# Shaping a Minibinder for PhnB, Side Chain by Side Chain

The surface this binder covers is a stretch of beta sheet bordered by glycine-rich loops. It offers hydrophobic side chains to pack against, a few charged ones, and exposed backbone that can form hydrogen bonds. It belongs to PhnB, a putative glyoxalase superfamily protein from Actinomycetes.

Target sequence: MRAGRGRGPGGKRGQDPRSPRAGAAVSVTAMDLTLHTSCLPHDDPRAAVAFYRDVLGFEVRGDVGHGRMRWVTVGPPGRPDTCLLLAPAAAGVGITEAERATVREMMAKGTYGWIGLATNDLDAVFGRLRAAGAEVVREPAAHACGGREGAVRDPAGNLVRIGEPGPHAGGQEGGHPCADPHCGRR

Starting binder: SQTTIFENLLWIIQQWIKPEVEAQIRRVEEQGPSLANRERKAFLQGILDQVKREMRKLQEDLARLARQ

The binder has 68 residues and meets the target with two helices. Helix 1 crosses the sheet, running from the target's Pro80 past Leu85 and Trp71 to Val93. Helix 2 follows the target segment from Val64 to Met69.

Every structure and outcome here comes from computation, and nothing has been measured. Each step is compared with the parent, the best design up to that point.

## 1. Ile17 to Arg and Arg27 to Leu

Changing Ile17 to Arg and Arg27 to Leu, both in helix 1, gives a large predicted loss. In the parent, Ile17 rests against the target's Val64 and Trp71, and Arg27 against its Val93. The variant cannot be placed reliably on the target, so its contacts are unknown. Forcing a charge into a hydrophobic patch is a plausible cause, though the two changes cannot be separated. Both are dropped.

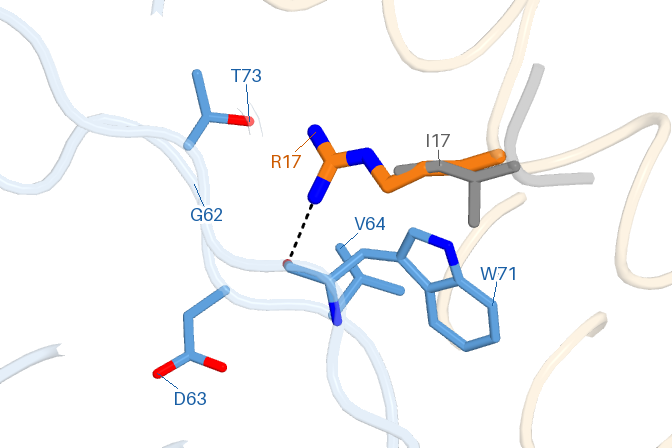
Ile17 to Arg, with the old side chain in gray, the new one in orange, and target residues including Val64, Trp71 and Thr73 in blue. Each close-up shows one of several predicted models, with close polar atoms joined by dashes; the description keeps to bonds found in a majority of the models.

## 2. Gln24 to Ser

With Gln24 to Ser in helix 1, the design ranks about the same. Glutamine hydrogen-bonds to the backbone of the target's Ala91 and leans on Val93, whereas the shorter serine only grazes Met69 and Val93. The binder's Glu20 also loses its hydrogen bond to the target's Val93 backbone. These bonds seem to add little, perhaps because water can replace them. The parent stays.

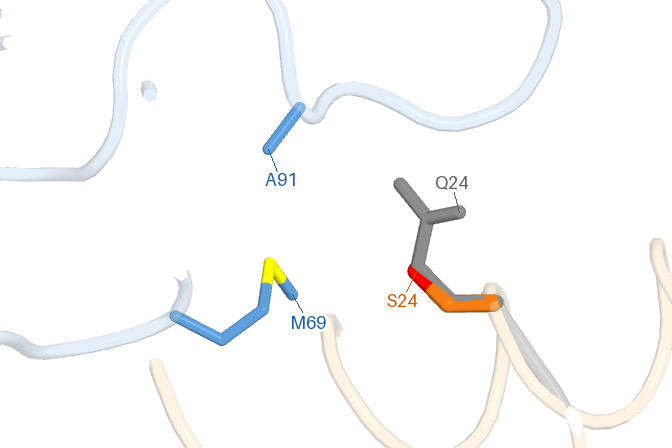
Gln24 to Ser near the target's Met69 and Ala91, with the old binder overlaid on the new pose.

## 3. Trp16 to Ile

Changing Trp16 to Ile, midway along helix 1, gives a large predicted gain. Tryptophan lies against the target's Thr37, while isoleucine meets Leu85. A compact aliphatic side chain probably fits this part of the sheet better than a bulky ring, and leucine is a natural partner for it. The bond from the binder's Glu20 to the target's Val93 disappears again, without preventing the gain. This variant becomes the parent.

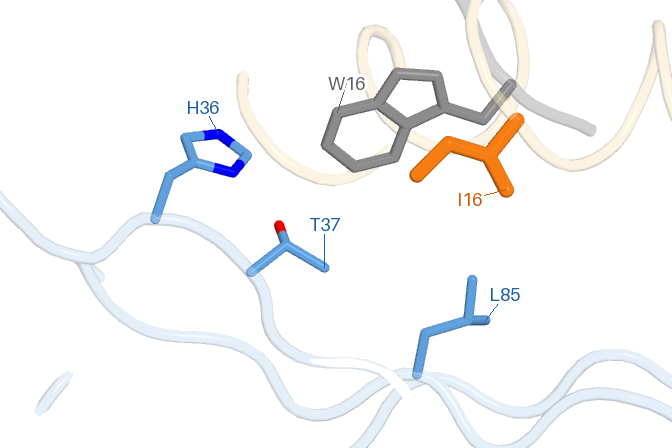
Trp16 to Ile beside the target's His36, Thr37 and Leu85.

## 4. Arg27 to His

Arg27 to His, toward the end of helix 1, is computed to be favorable. In the current parent, arginine hydrogen-bonds to the backbone of the target's Ile95 but also sits near the target's positively charged Arg100. Histidine, shorter and mostly neutral, settles against Val93 on the target loop, while the binder's Ala23 loses contact with that valine. Relief from charge repulsion may outweigh the lost interactions. His27 is carried forward.

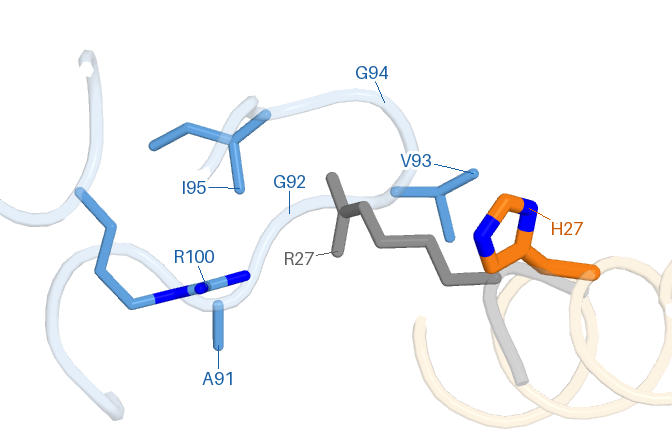
Arg27 to His with the target's Ala91 to Ile95 segment and Arg100.

## 5. Ile12 to Asn and Ile47 to Asn

The design carrying Ile12 to Asn in helix 1 and Ile47 to Asn in helix 2 ranks far worse. Ile12 nestles among the target's His36, Cys83 and Leu85, and asparagine trades that packing for a hydrogen bond to Thr37. At binder position 47, asparagine keeps isoleucine's contacts with the target's Gly65 and His66 and adds hydrogen bonds to the backbone of His66 and Met69.

Burying an amide means stripping water from it, and the new bonds may not repay that cost. Either change could be responsible, and neither is kept.

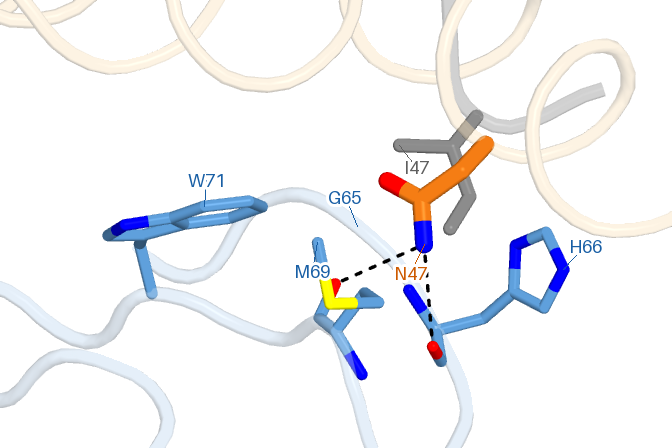
Ile47 to Asn next to the target's Gly65, His66, Met69 and Trp71.

## 6. Trp11 to Thr and Val51 to Ile

Together, Trp11 to Thr in helix 1 and Val51 to Ile in helix 2 are computed to be neutral. Tryptophan packs against the target's His36, which threonine only brushes. Valine touches the target's Val64, but isoleucine finds no consistent partner. Neither original contact looks essential, although opposing effects could cancel. The parent is unchanged.

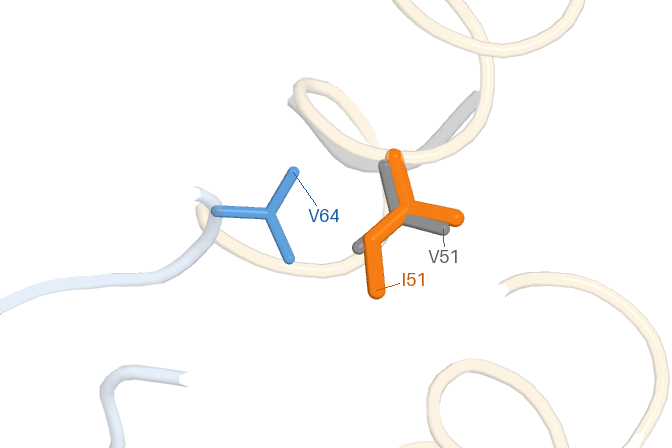
Val51 to Ile, shown with the target's Val64.

## 7. Trp11 to Leu

On its own, Trp11 to Leu brings no clear predicted gain or loss. Leucine rests on the target's His36, as tryptophan does. Taken with step 6, this suggests that the position has no special need for an aromatic ring. The parent keeps Trp11.

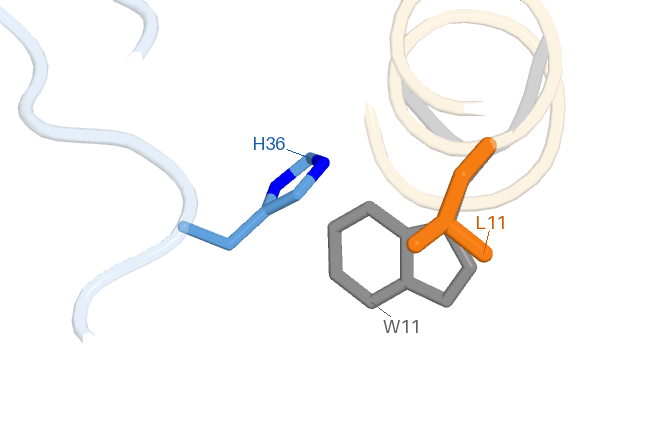
Trp11 to Leu beside the target's His36.

## 8. Val21 to Ile and Phe43 to Asn

A predicted loss follows from Val21 to Ile in helix 1 combined with Phe43 to Asn in helix 2. Valine and isoleucine both contact the target's Trp71. Phenylalanine covers the target's His66 and Met69, while asparagine scarcely reaches His66. The binder's Ile12 picks up the target's Thr73.

Losing the phenyl ring's packing seems the likelier cause, but the added bulk at position 21 cannot be ruled out. The pair is set aside.

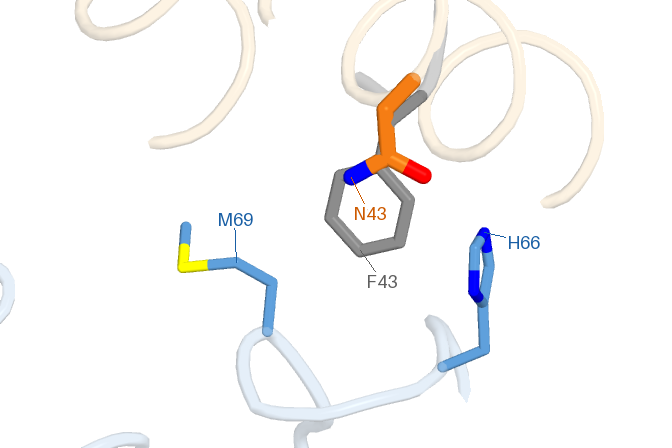
Phe43 to Asn with the target's His66 and Met69.

## 9. Gln24 to Met

Gln24 to Met ranks level with the parent. Here glutamine touches the target's Met69 and Val93 and bonds to the Ala91 backbone, while methionine packs against Trp71 and Ala91. Elsewhere, the binder's Gln50 gains packing with the target's Gly65, but its Ile16 and Glu20 part from the target's Leu85 and Trp71, respectively. As with serine, contacts shift to no net effect, so position 24 appears tolerant. Gln24 stays.

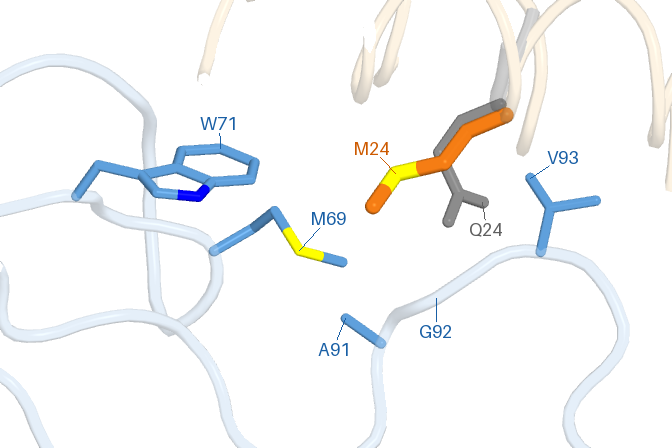
Gln24 to Met among the target's Met69, Trp71, Ala91 and Val93.

## 10. Gln50 to Trp

In helix 2, Gln50 to Trp is computed to be unfavorable. Glutamine lies against the target's Val64 and hydrogen-bonds to the Gly65 backbone. Tryptophan spreads over Asp63, Val64 and Gly65 without making that bond.

Other contacts move too. The binder's Ile12, Ile13 and Ile47 gain the target's Thr73, Val64 and Met69, respectively, while its Glu20, Gln24 and Glu54 lose the target's Trp71, Met69 and Val64. The missing bond, or the adjustment around a large ring, may explain the loss. The parent retains Gln50.

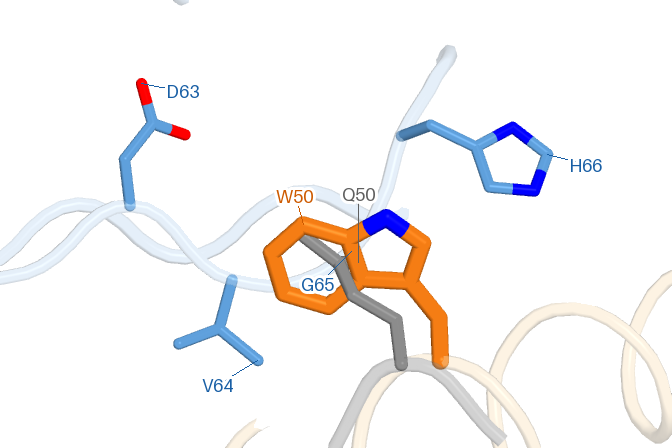
Gln50 to Trp along the target's Asp63, Val64, Gly65 and His66.

## 11. Val21 to Lys and Gln50 to Met

Pairing Val21 to Lys with Gln50 to Met produces a large predicted loss. Lysine still meets the target's Trp71, but brings a charge to a hydrophobic spot. Methionine packs against the target's Gly65 and His66, giving up glutamine's Val64 contact and its backbone bond to Gly65.

The binder's Ile47 gains the target's Met69 and Trp71, while its Ile17, Glu20 and Gln24 lose the target's Val64, Trp71 and Met69, respectively. The lost bond echoes step 10, though a partly buried lysine could matter as much or more. Neither change is kept.

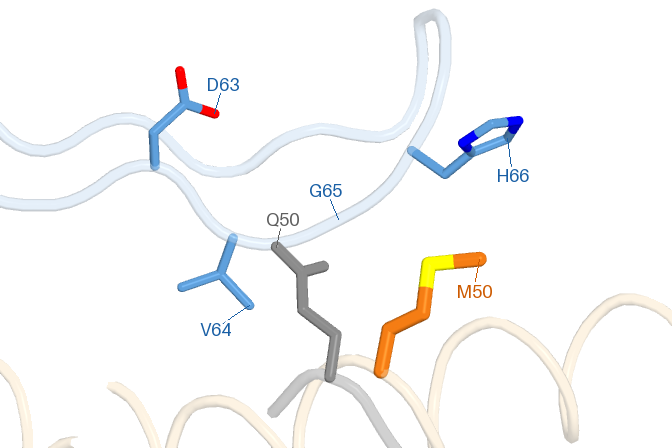
Gln50 to Met beside the target segment from Asp63 to His66.

## 12. Leu9 to Val and Val51 to Leu

With Leu9 to Val in helix 1 and Val51 to Leu in helix 2, the design ranks better. Position 9 shifts its packing from the target's Gly62 to Arg61, and position 51 stays on the target's Val64. The binder's Glu20 and Gln24 lose touch with the target's Trp71 and Met69, respectively.

Leucine holds a contact that isoleucine lacks in step 6, so shape may matter here. Still, the contacts do not clearly explain the gain, and neither change can take the credit alone. Both enter the parent.

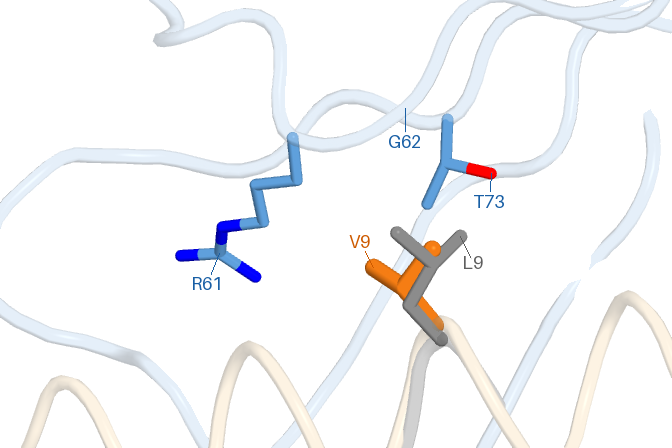
Leu9 to Val near the target's Arg61, Gly62 and Thr73.

## 13. Ile13 to Leu

Ile13 to Leu in helix 1 is computed to make little difference. Leucine packs against the target's Val64, which isoleucine only skims, while the binder's Thr4 loses contact with the target's Asp81. These small shifts may offset each other, and the change is not adopted.

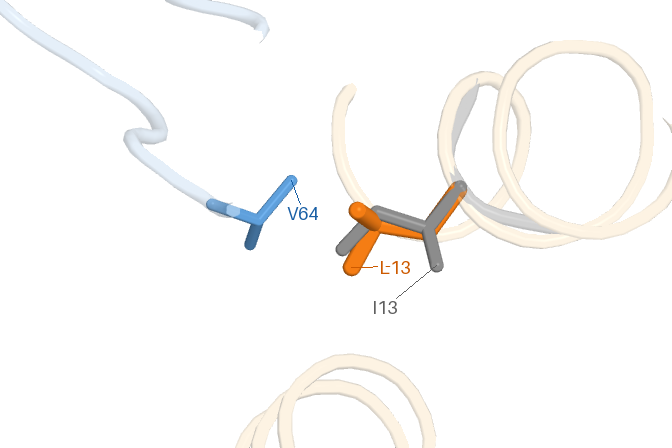
Ile13 to Leu by the target's Val64, with the old binder superimposed on the new pose.

## 14. Thr4 to Lys and Ile47 to Gln

The combination of Thr4 to Lys, early in helix 1, and Ile47 to Gln in helix 2 is computed to be strongly unfavorable. Lysine preserves threonine's contacts with the target's Pro80 and Asp81. Glutamine remains against the target's Gly65 and His66 and adds bonds to the backbone of His66 and Met69.

As in step 5, an amide at position 47 accompanies a large loss despite new hydrogen bonds. That suggests a preference for a hydrophobic side chain, although both steps include a second change. The parent stands.

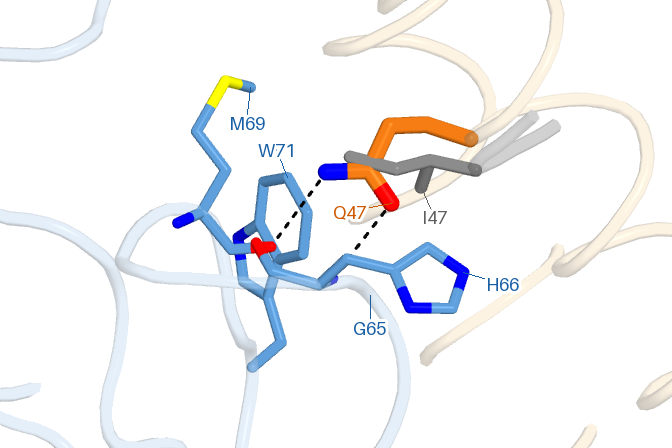
Ile47 to Gln with the target's Gly65, His66, Met69 and Trp71.

## 15. Glu7 to Arg

After Glu7 to Arg in helix 1, the design ranks much as before. Neither side chain makes lasting contact with the target, which probably explains why reversing the charge matters so little. Glu7 is retained.

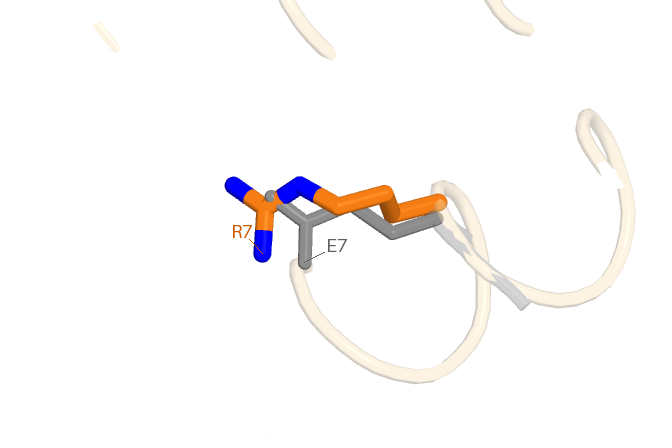
Glu7 to Arg, with no target residue near enough to be drawn.

## What this target wants from a binder

The best design is the one from step 12, which ranks far better than the start. It carries Leu9 to Val, Trp16 to Ile, Arg27 to His and Val51 to Leu, and its interface is predicted with confidence.

Final binder: SQTTIFENVLWIIQQIIKPEVEAQIRHVEEQGPSLANRERKAFLQGILDQLKREMRKLQEDLARLARQ

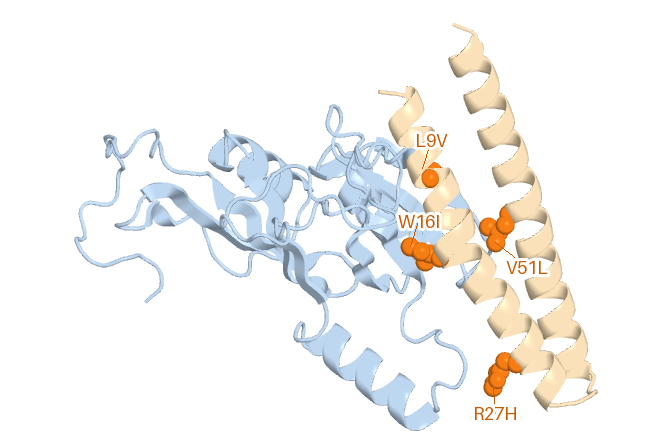
The final complex, with the target in pale blue, the binder in pale orange, and side chains that differ from the start as orange spheres.

Over the sheet, the predictions favor compact hydrophobic side chains on helix 1. The binder's Ile12 and Ile16 meet the target's Leu85, and its Ile17 and Val21 meet the target's Trp71. The clearest single preference is isoleucine over tryptophan at position 16. At one end of this helix, Asn8 hydrogen-bonds to the target's His36 and Pro80, a role no step tests. At the other, histidine is favored over arginine at position 27, near the target's Arg100.

On helix 2, the predictions favor hydrophobic Phe43 and Ile47 against the target's His66 loop, and Gln50 bonded to the target's Gly65 backbone. The binder's Leu51 and Val9 are favored as a pair, while its positions 7, 11, 13 and 24 tolerate the replacements tried.

The predictions argue against tryptophan at binder positions 16 and 50. With less certainty, since the evidence comes from paired changes, they also argue against polar or charged side chains at 12, 17, 21, 43 and 47, even where these add hydrogen bonds.